The target was the transcriptional activator HlyU from a Phyllobacteriaceae bacterium.

Target sequence: MSFLKKLFGLGGAAAPADEPAAETRDYKGYVIAAAPLREGAQWRLAGSVSRETDKGRQEHRFIRADVFADRADAIRFAFMKGERLVDELGENVFL

Starting nanobody, numbered sequentially along the chain: QVQLVESGGGLVQAGGSLRLSCAASGRTLINYIVGWFRQAPGKERDIVAAIFAGDGSTYYADSVKGRFTISRDNAKNTVYLQMNSLKPEDTAVYYCNAAPATVYNGKNYNSWGQGTQVTVSS

Modelled complex:
């Protein structure tokens, strides 16, 4: 829930207090972040793909319908989703 | 940049139905995540439902699951909230918010509508 509120501009302060910091991975010049959303006893697949350019930082945020009981699984699949977006779209992921 | 106008609110008896509309102009909503929120008197603005860019997956607050349905019509650039089996506790001003799926330099250019009043009487 907190990710949704932050996404819509209702989120709290700079520090994310309700879960561990998002995990990141460098992939083909992009940064993929895994940021699963807690929904009751489950974790929804969510994260981002970002890239620094000379004109600034671009970030595409994704949320999927997939939910997992184990947060580690949600993280693993968030990385897989981000890597697939990079492989299929490259910089078009930011369109 | 995107302007949102909510409509469809009104006075309805408990058990009734309403359909809210969030019509967008300026930008197409295809790459936006759109949420419906509500604010009852003396309470904070809380999320009711959301529809995501990409696969169009949806989220519902527990208090509305099974009663409310969010949907998107890209041809009309409009997001709907179908509200069935309405209860007095659903009384609130309902707002929509559109947040882009892609942001630049961390700037979130999400937009709020002005709200539409829903009043559910016994």
């Amino acid at each position: 829930m907190s990710f949704l509120k932050k996404l819509f501009g209702l989120g709290g302060a700079a520090a994310p207090a309700d879960e561990p910091a998002a995990e990141t991975r460098d992939y083909k010049g992009y940064v993929i972040a895994a940021a699963p959303l807690r929904e009751g006893a489950q974790w929804r697949l969510a994260g981002s793909v970002s890239r620094e350019t000379d004109k600034g930082r671009q970030e595409h945020r994704f949320i999927r319908a997939d939910v997992f009981a184990d947060r580690a699984d949600a993280i693993r699949f968030a990385f897989m989703k981000g890597e697939r977006l990079v492989d299929e779209l490259g910089e078009n992921v930011f369109l | 940049q995107v302007q949102l106008v909510e409509s469809g609110g009104g006075l309805v008896q408990a058990g009734g139905s309403l359909r809210l509309s969030c019509a967008a102009s300026g930008r197409t909503l295809i790459n936006y995540i759109v949420g419906w929120f509500r604010q009852a008197p003396g309470k904070e603005r809380d999320i009711v439902a959301a529809i995501f860019a990409g696969d169009g997956s949806t989220y519902y607050a527990d208090s509305v699951k099974g009663r409310f349905t969010i949907s998107r019509d890209n041809a009309k650039n409009t997001v709907y909230l179908q509200m069935n089996s309405l209860k007095p506790e659903d009384t609130a001003v309902y707002y929509c918010n559109a947040a882009p799926a892609t942001v630049y330099n961390g700037k979130n250019y999400n937009s709020w509508g002005q709200g539409t009043q829903v009043t559910v009487s016994s």

All structures and binding outcomes described here were computed, not measured.

The first variant, Tyr59Ile in CDR2, was predicted to bind worse than the starting design. Tyr59 had rested against the target's Met1, Leu4 and Glu39, and with isoleucine the complex could not be modelled reliably. The shorter, branched side chain probably could not span the same surface.

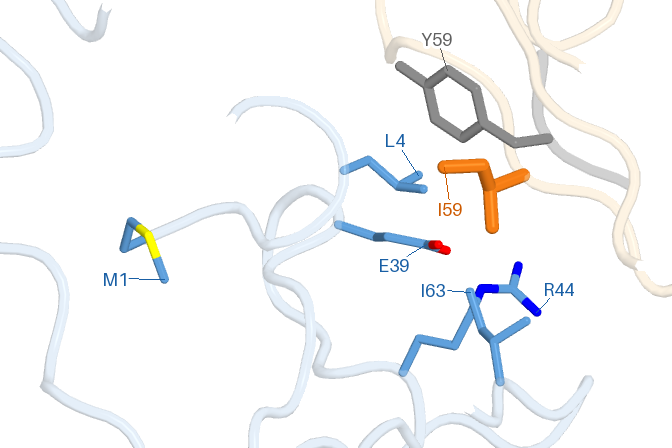
Tyr59Ile, with the old side chain in gray, the new one in orange, and target residues Met1, Leu4, Glu39, Arg44 and Ile63 in blue. Each close-up shows one of several predicted models, with close polar atoms joined by dashes; the text counts only contacts that most of the models share.

Tyr59Lys also underperformed in silico. Lysine could in principle pair with the target's Glu39, but no dependable binding arrangement emerged. Together, the two replacements suggested that a broad aromatic ring suited this patch better than an aliphatic or positively charged chain.

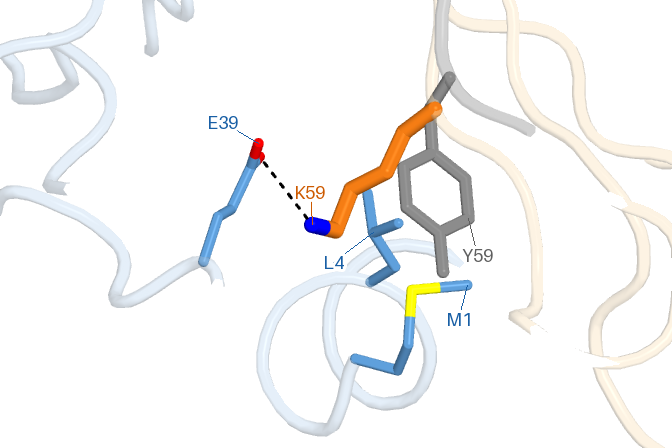
Tyr59Lys beside target residues Met1, Leu4 and Glu39.

Ile33Tyr, in CDR1, left predicted binding about the same and was not kept. Like isoleucine, tyrosine lay against the target's helical Leu7 and Phe8, and it added a hydrogen bond to the target backbone at Ile63. Binder Ile47 gained contact with target Phe8, but binder Phe52 lost target Leu4 and Ile63, and binder Ser57 lost target Ala65. These changes may have cancelled out.

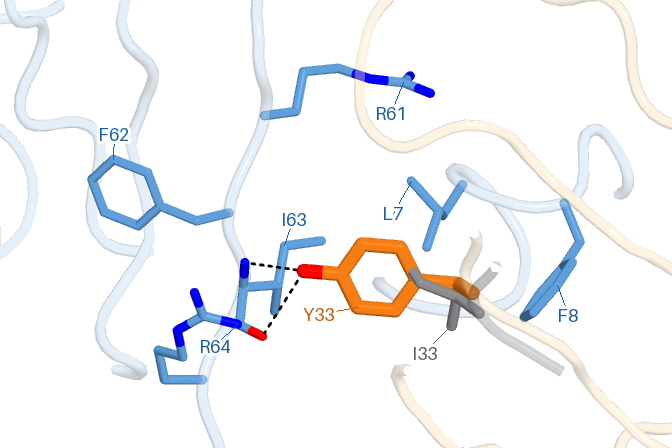
Ile33Tyr with the target's Leu7, Phe8 and Arg61 through Arg64.

Thr102Tyr, in CDR3, brought a large predicted loss. Threonine had hydrogen-bonded to the target's His60 and leaned on its Phe94. The variant could not be placed with confidence, perhaps because the ring was too bulky for that space.

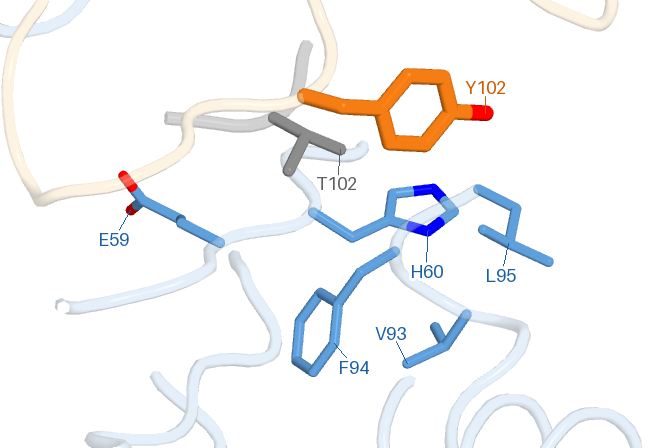
Thr102Tyr among target residues Glu59, His60, Val93, Phe94 and Leu95.

The CDR2 replacement Phe52Leu was inferior by the score. Phe52 had bridged the target's Leu4 and Ile63, whereas leucine left the binding geometry uncertain. Hydrophobicity alone seemed insufficient without the ring's reach and flat face.

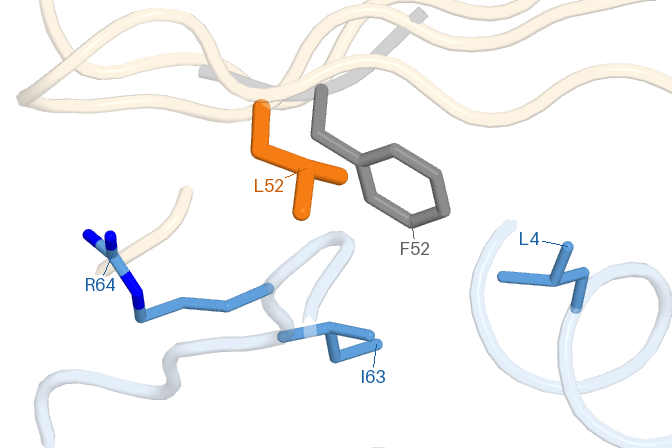
Phe52Leu near the target's Leu4, Ile63 and Arg64.

Val103Gly, in CDR3, was predicted to impair binding. Valine had touched the target's strand residue Glu59 and shared a backbone-to-backbone hydrogen bond with it. Glycine can make that bond too, yet it gave no reliable complex, so the side chain probably helped through packing or by keeping the loop extended.

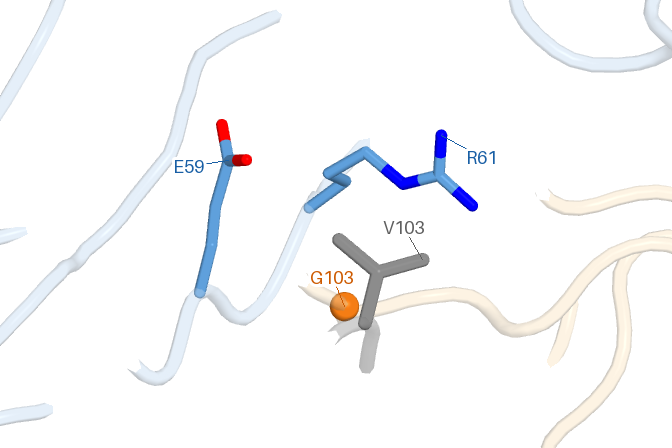
Val103Gly laid onto the earlier design's pose, with target residues Glu59 and Arg61.

With Asn110Phe in CDR3, the nanobody was predicted to bind worse. Asn110 had both contacted the target's Phe8 and hydrogen-bonded to its backbone. A phenyl ring cannot supply that bond, which may be why the variant found no well-defined position.

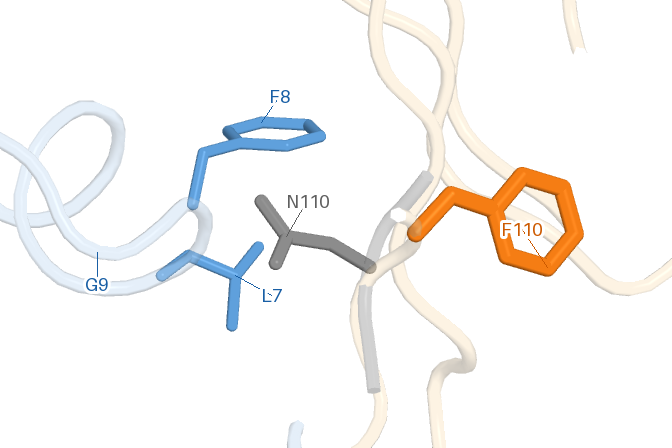
Asn110Phe alongside target residues Leu7, Phe8 and Gly9.

Thr102Pro underperformed by a wide margin in silico. No trustworthy complex remained to inspect, but proline lacks the hydroxyl suited to bonding with the target's His60. It may also have distorted the stretch where binder Ala101 and Val103 paired with the target backbone.

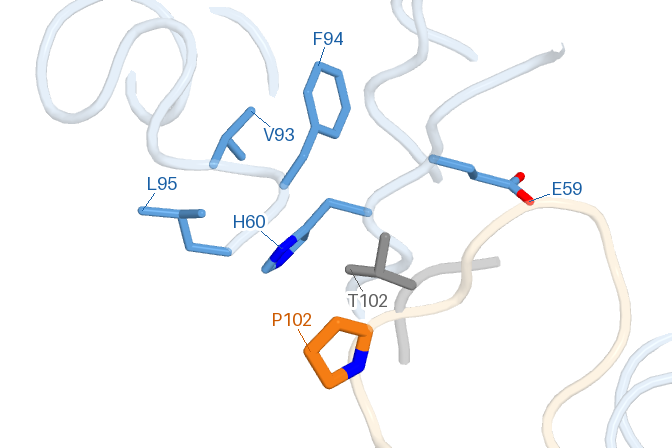
Thr102Pro with the target's Glu59, His60 and Val93 through Leu95.

Asn105Trp, further along CDR3, gave a predicted loss. Asparagine had sat against the target's Gly56 and hydrogen-bonded to the backbone of its Arg57. Tryptophan left the placement unresolved, and its large ring may have fitted poorly so close to the target's main chain.

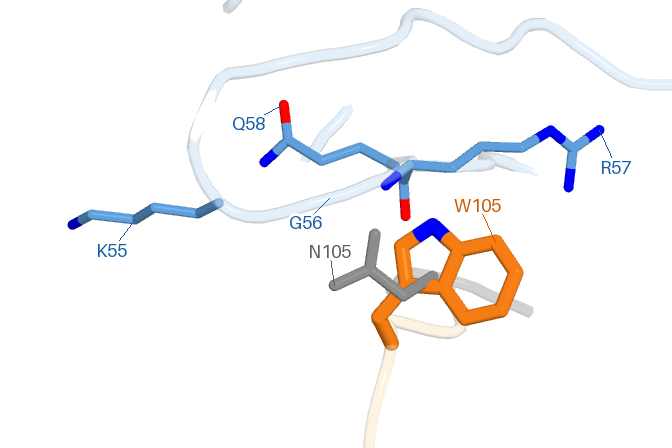
Asn105Trp next to target residues Lys55, Gly56, Arg57 and Gln58.

Tyr104Pro, in CDR3, was predicted to improve binding and became the running best. Tyrosine had lain against target Gln58 and hydrogen-bonded to the backbone of target Phe94, while proline bonded to Gln58 through its own backbone. Binder Thr102 exchanged its hydrogen bond to target His60 for packing, and binder Val103 and Asn105 lost their packing against target Glu59 and Gly56, respectively. The contacts alone did not explain the gain, though proline may have stiffened the loop in a suitable shape.

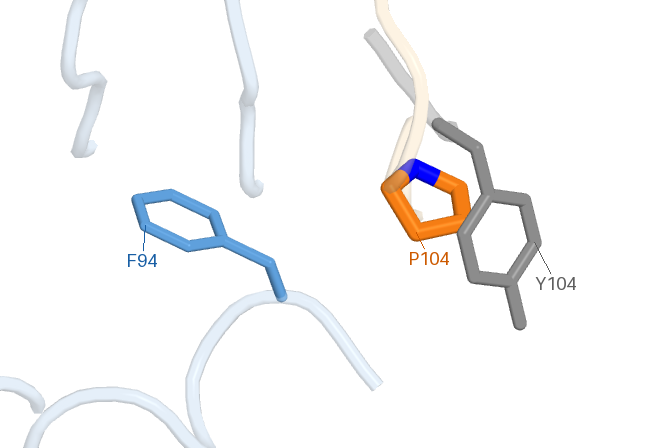
Tyr104Pro with target Phe94, the old binder laid onto the new pose.

Added to the Pro104 design, Asn105His made little difference by the score and was set aside. In this background both asparagine and histidine only grazed the target's Lys55. Binder Thr102 acquired a hydrogen bond to the backbone of target Phe94, without evident benefit.

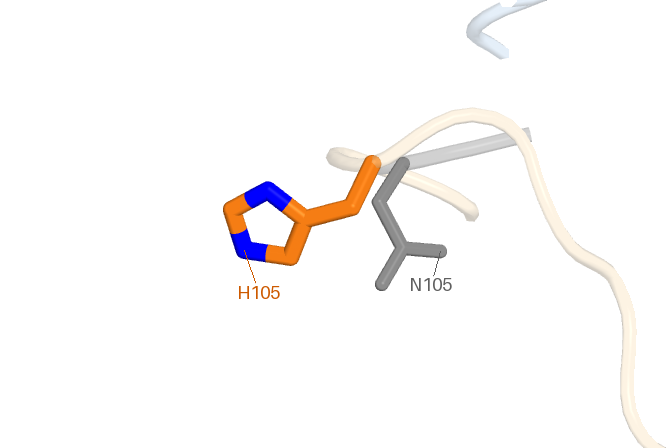
Asn105His, with no target residue close enough to be drawn.

Asn97Asp, at the base of CDR3, was predicted to bind far worse than the running best. Asn97 had pressed against the target's Phe8 and hydrogen-bonded to its backbone, and aspartate produced no convincing complex. Although similar in shape, aspartate lacks the amide donor and would probably put a charge beside a hydrophobic ring.

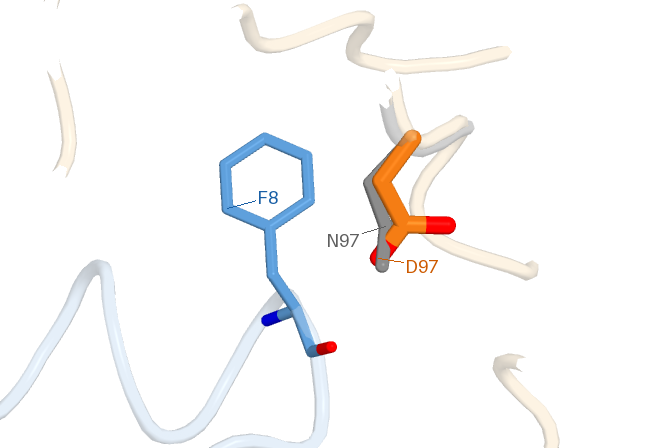
Asn97Asp laid onto the earlier design's pose, beside target Phe8.

Ala101Thr, in CDR3, was roughly neutral in silico and was not carried forward. Both residues made the same backbone-to-backbone hydrogen bond with the target's Arg61, which may explain the tolerance. Elsewhere, binder Asp46 gained a salt bridge to target Lys5, while binder Ile33 lost contact with target Leu7.

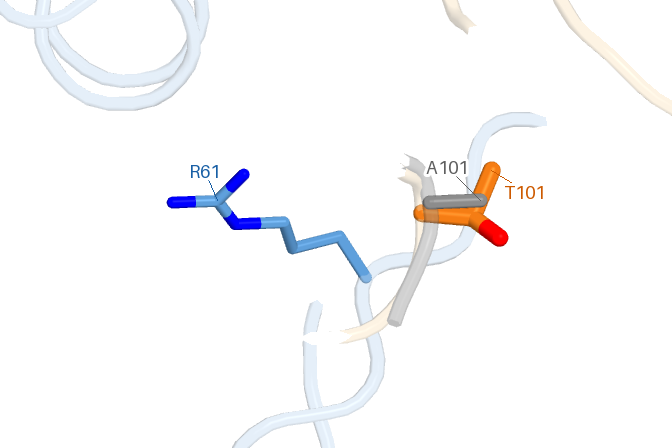
Ala101Thr and the target's Arg61.

The CDR3 variant Gly106Ala was far inferior by the score. Glycine had only brushed the target's Gly56 and Arg57, so lost contacts hardly accounted for the poorly determined complex with alanine. The loop may have needed backbone angles accessible to glycine, or lacked room for a methyl group.

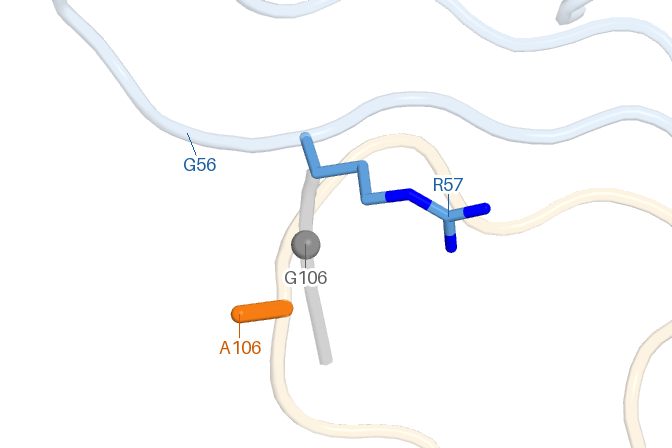
Gly106Ala near target residues Gly56 and Arg57.

Ala99His, also in CDR3, was predicted to impair binding severely. Alanine's methyl had nestled against the target's Leu7 and Phe8, whereas histidine yielded no credible arrangement. A larger, polar ring probably crowded this close hydrophobic fit.

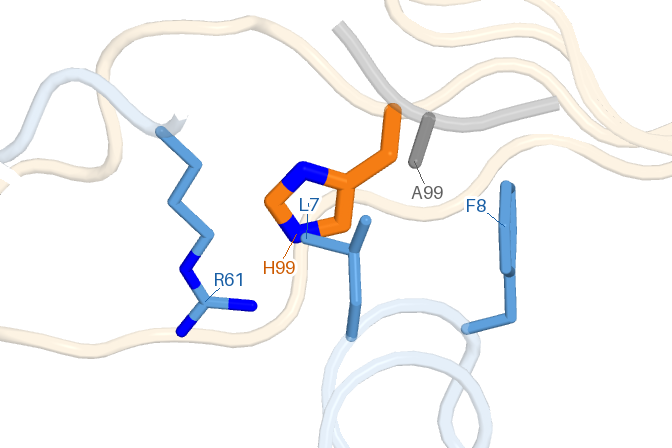
Ala99His with target residues Leu7, Phe8 and Arg61.

Ile33His, in CDR1, outperformed the running best in silico and was kept alongside Pro104. Histidine preserved the contacts with the target's Leu7 and Phe8, reached its Ile63, and hydrogen-bonded to the backbone of its Arg61. Binder Asp55 gained packing against target Arg64, and binder Ser57 gained a hydrogen bond to target Arg44, while binder Ile47 and Thr102 lost packing against target Leu4 and His60, respectively. The compact ring may have linked helix and strand without costing binder Phe52 its contacts as tyrosine had, although tyrosine was tested before Pro104 was present.

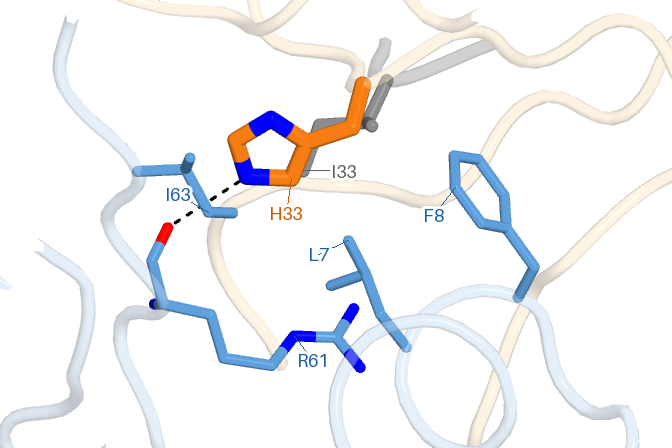
Ile33His among target residues Leu7, Phe8, Arg61 and Ile63.

Asn105His, repeated on the design carrying His33 and Pro104, was superior by the score and was retained. Asparagine had skimmed the target's Lys55 and Arg57, and histidine skimmed only Lys55, so direct contacts offered no explanation. Binder Thr102, however, gained packing against target His60 and Leu95. Since the same replacement had earlier been neutral, its effect seemed indirect and dependent on the His33 background.

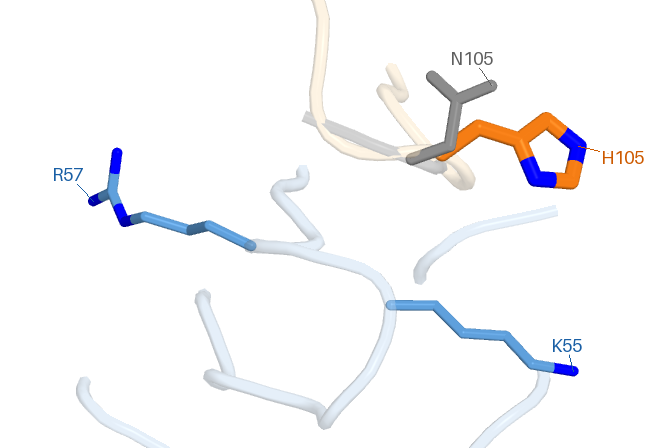
Asn105His with the target's Lys55 and Arg57.

The best design overall was Ile33His/Tyr104Pro/Asn105His. It was predicted to bind far better than the starting nanobody, with moderate confidence in the modelled interface.

Final sequence: QVQLVESGGGLVQAGGSLRLSCAASGRTLINYHVGWFRQAPGKERDIVAAIFAGDGSTYYADSVKGRFTISRDNAKNTVYLQMNSLKPEDTAVYYCNAAPATVPHGKNYNSWGQGTQVTVSS

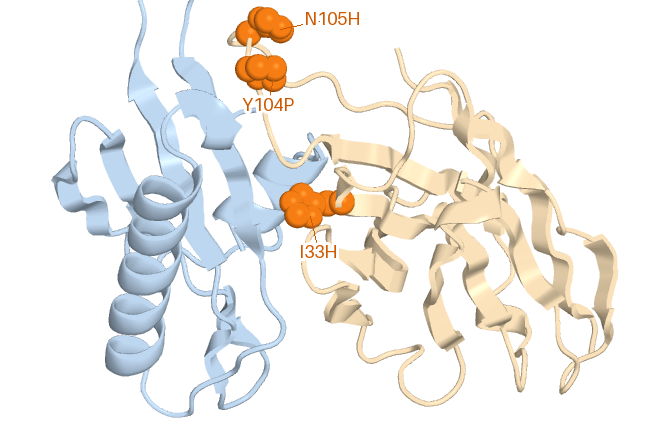
The whole final complex, with the target in pale blue, the binder in pale orange, and the side chains changed by Ile33His/Tyr104Pro/Asn105His as orange spheres.

The predictions favored a binder that enclosed the target's hydrophobic Leu7, Phe8 and Leu10 while satisfying the nearby backbone. In the binder, Phe37, Ala50, a small Ala99 and Trp112 supplied nonpolar surface, and the neutral amides of Asn97 and Asn110 supplied hydrogen bonds. Binder position 33 did best with histidine, a compact ring able both to pack and to hydrogen-bond. Aromatic residues were preferred at binder positions 52 and 59, although Tyr59 was no longer among the final contacts.

The predictions also favored a CDR3 whose backbone ran along the target strand from Arg57 to Arg61. That binder segment did best with alanine or threonine at 101, a small threonine at 102, valine at 103, a rigid proline at 104 and glycine at 106, and histidine at 105 helped once His33 was present. The changes to avoid most were added bulk at 99, 102 or 106, proline at 102 and a negative charge at 97. Glycine at 103, tryptophan at 105, phenylalanine at 110 and removal of the ring at 52 or 59 also brought predicted losses.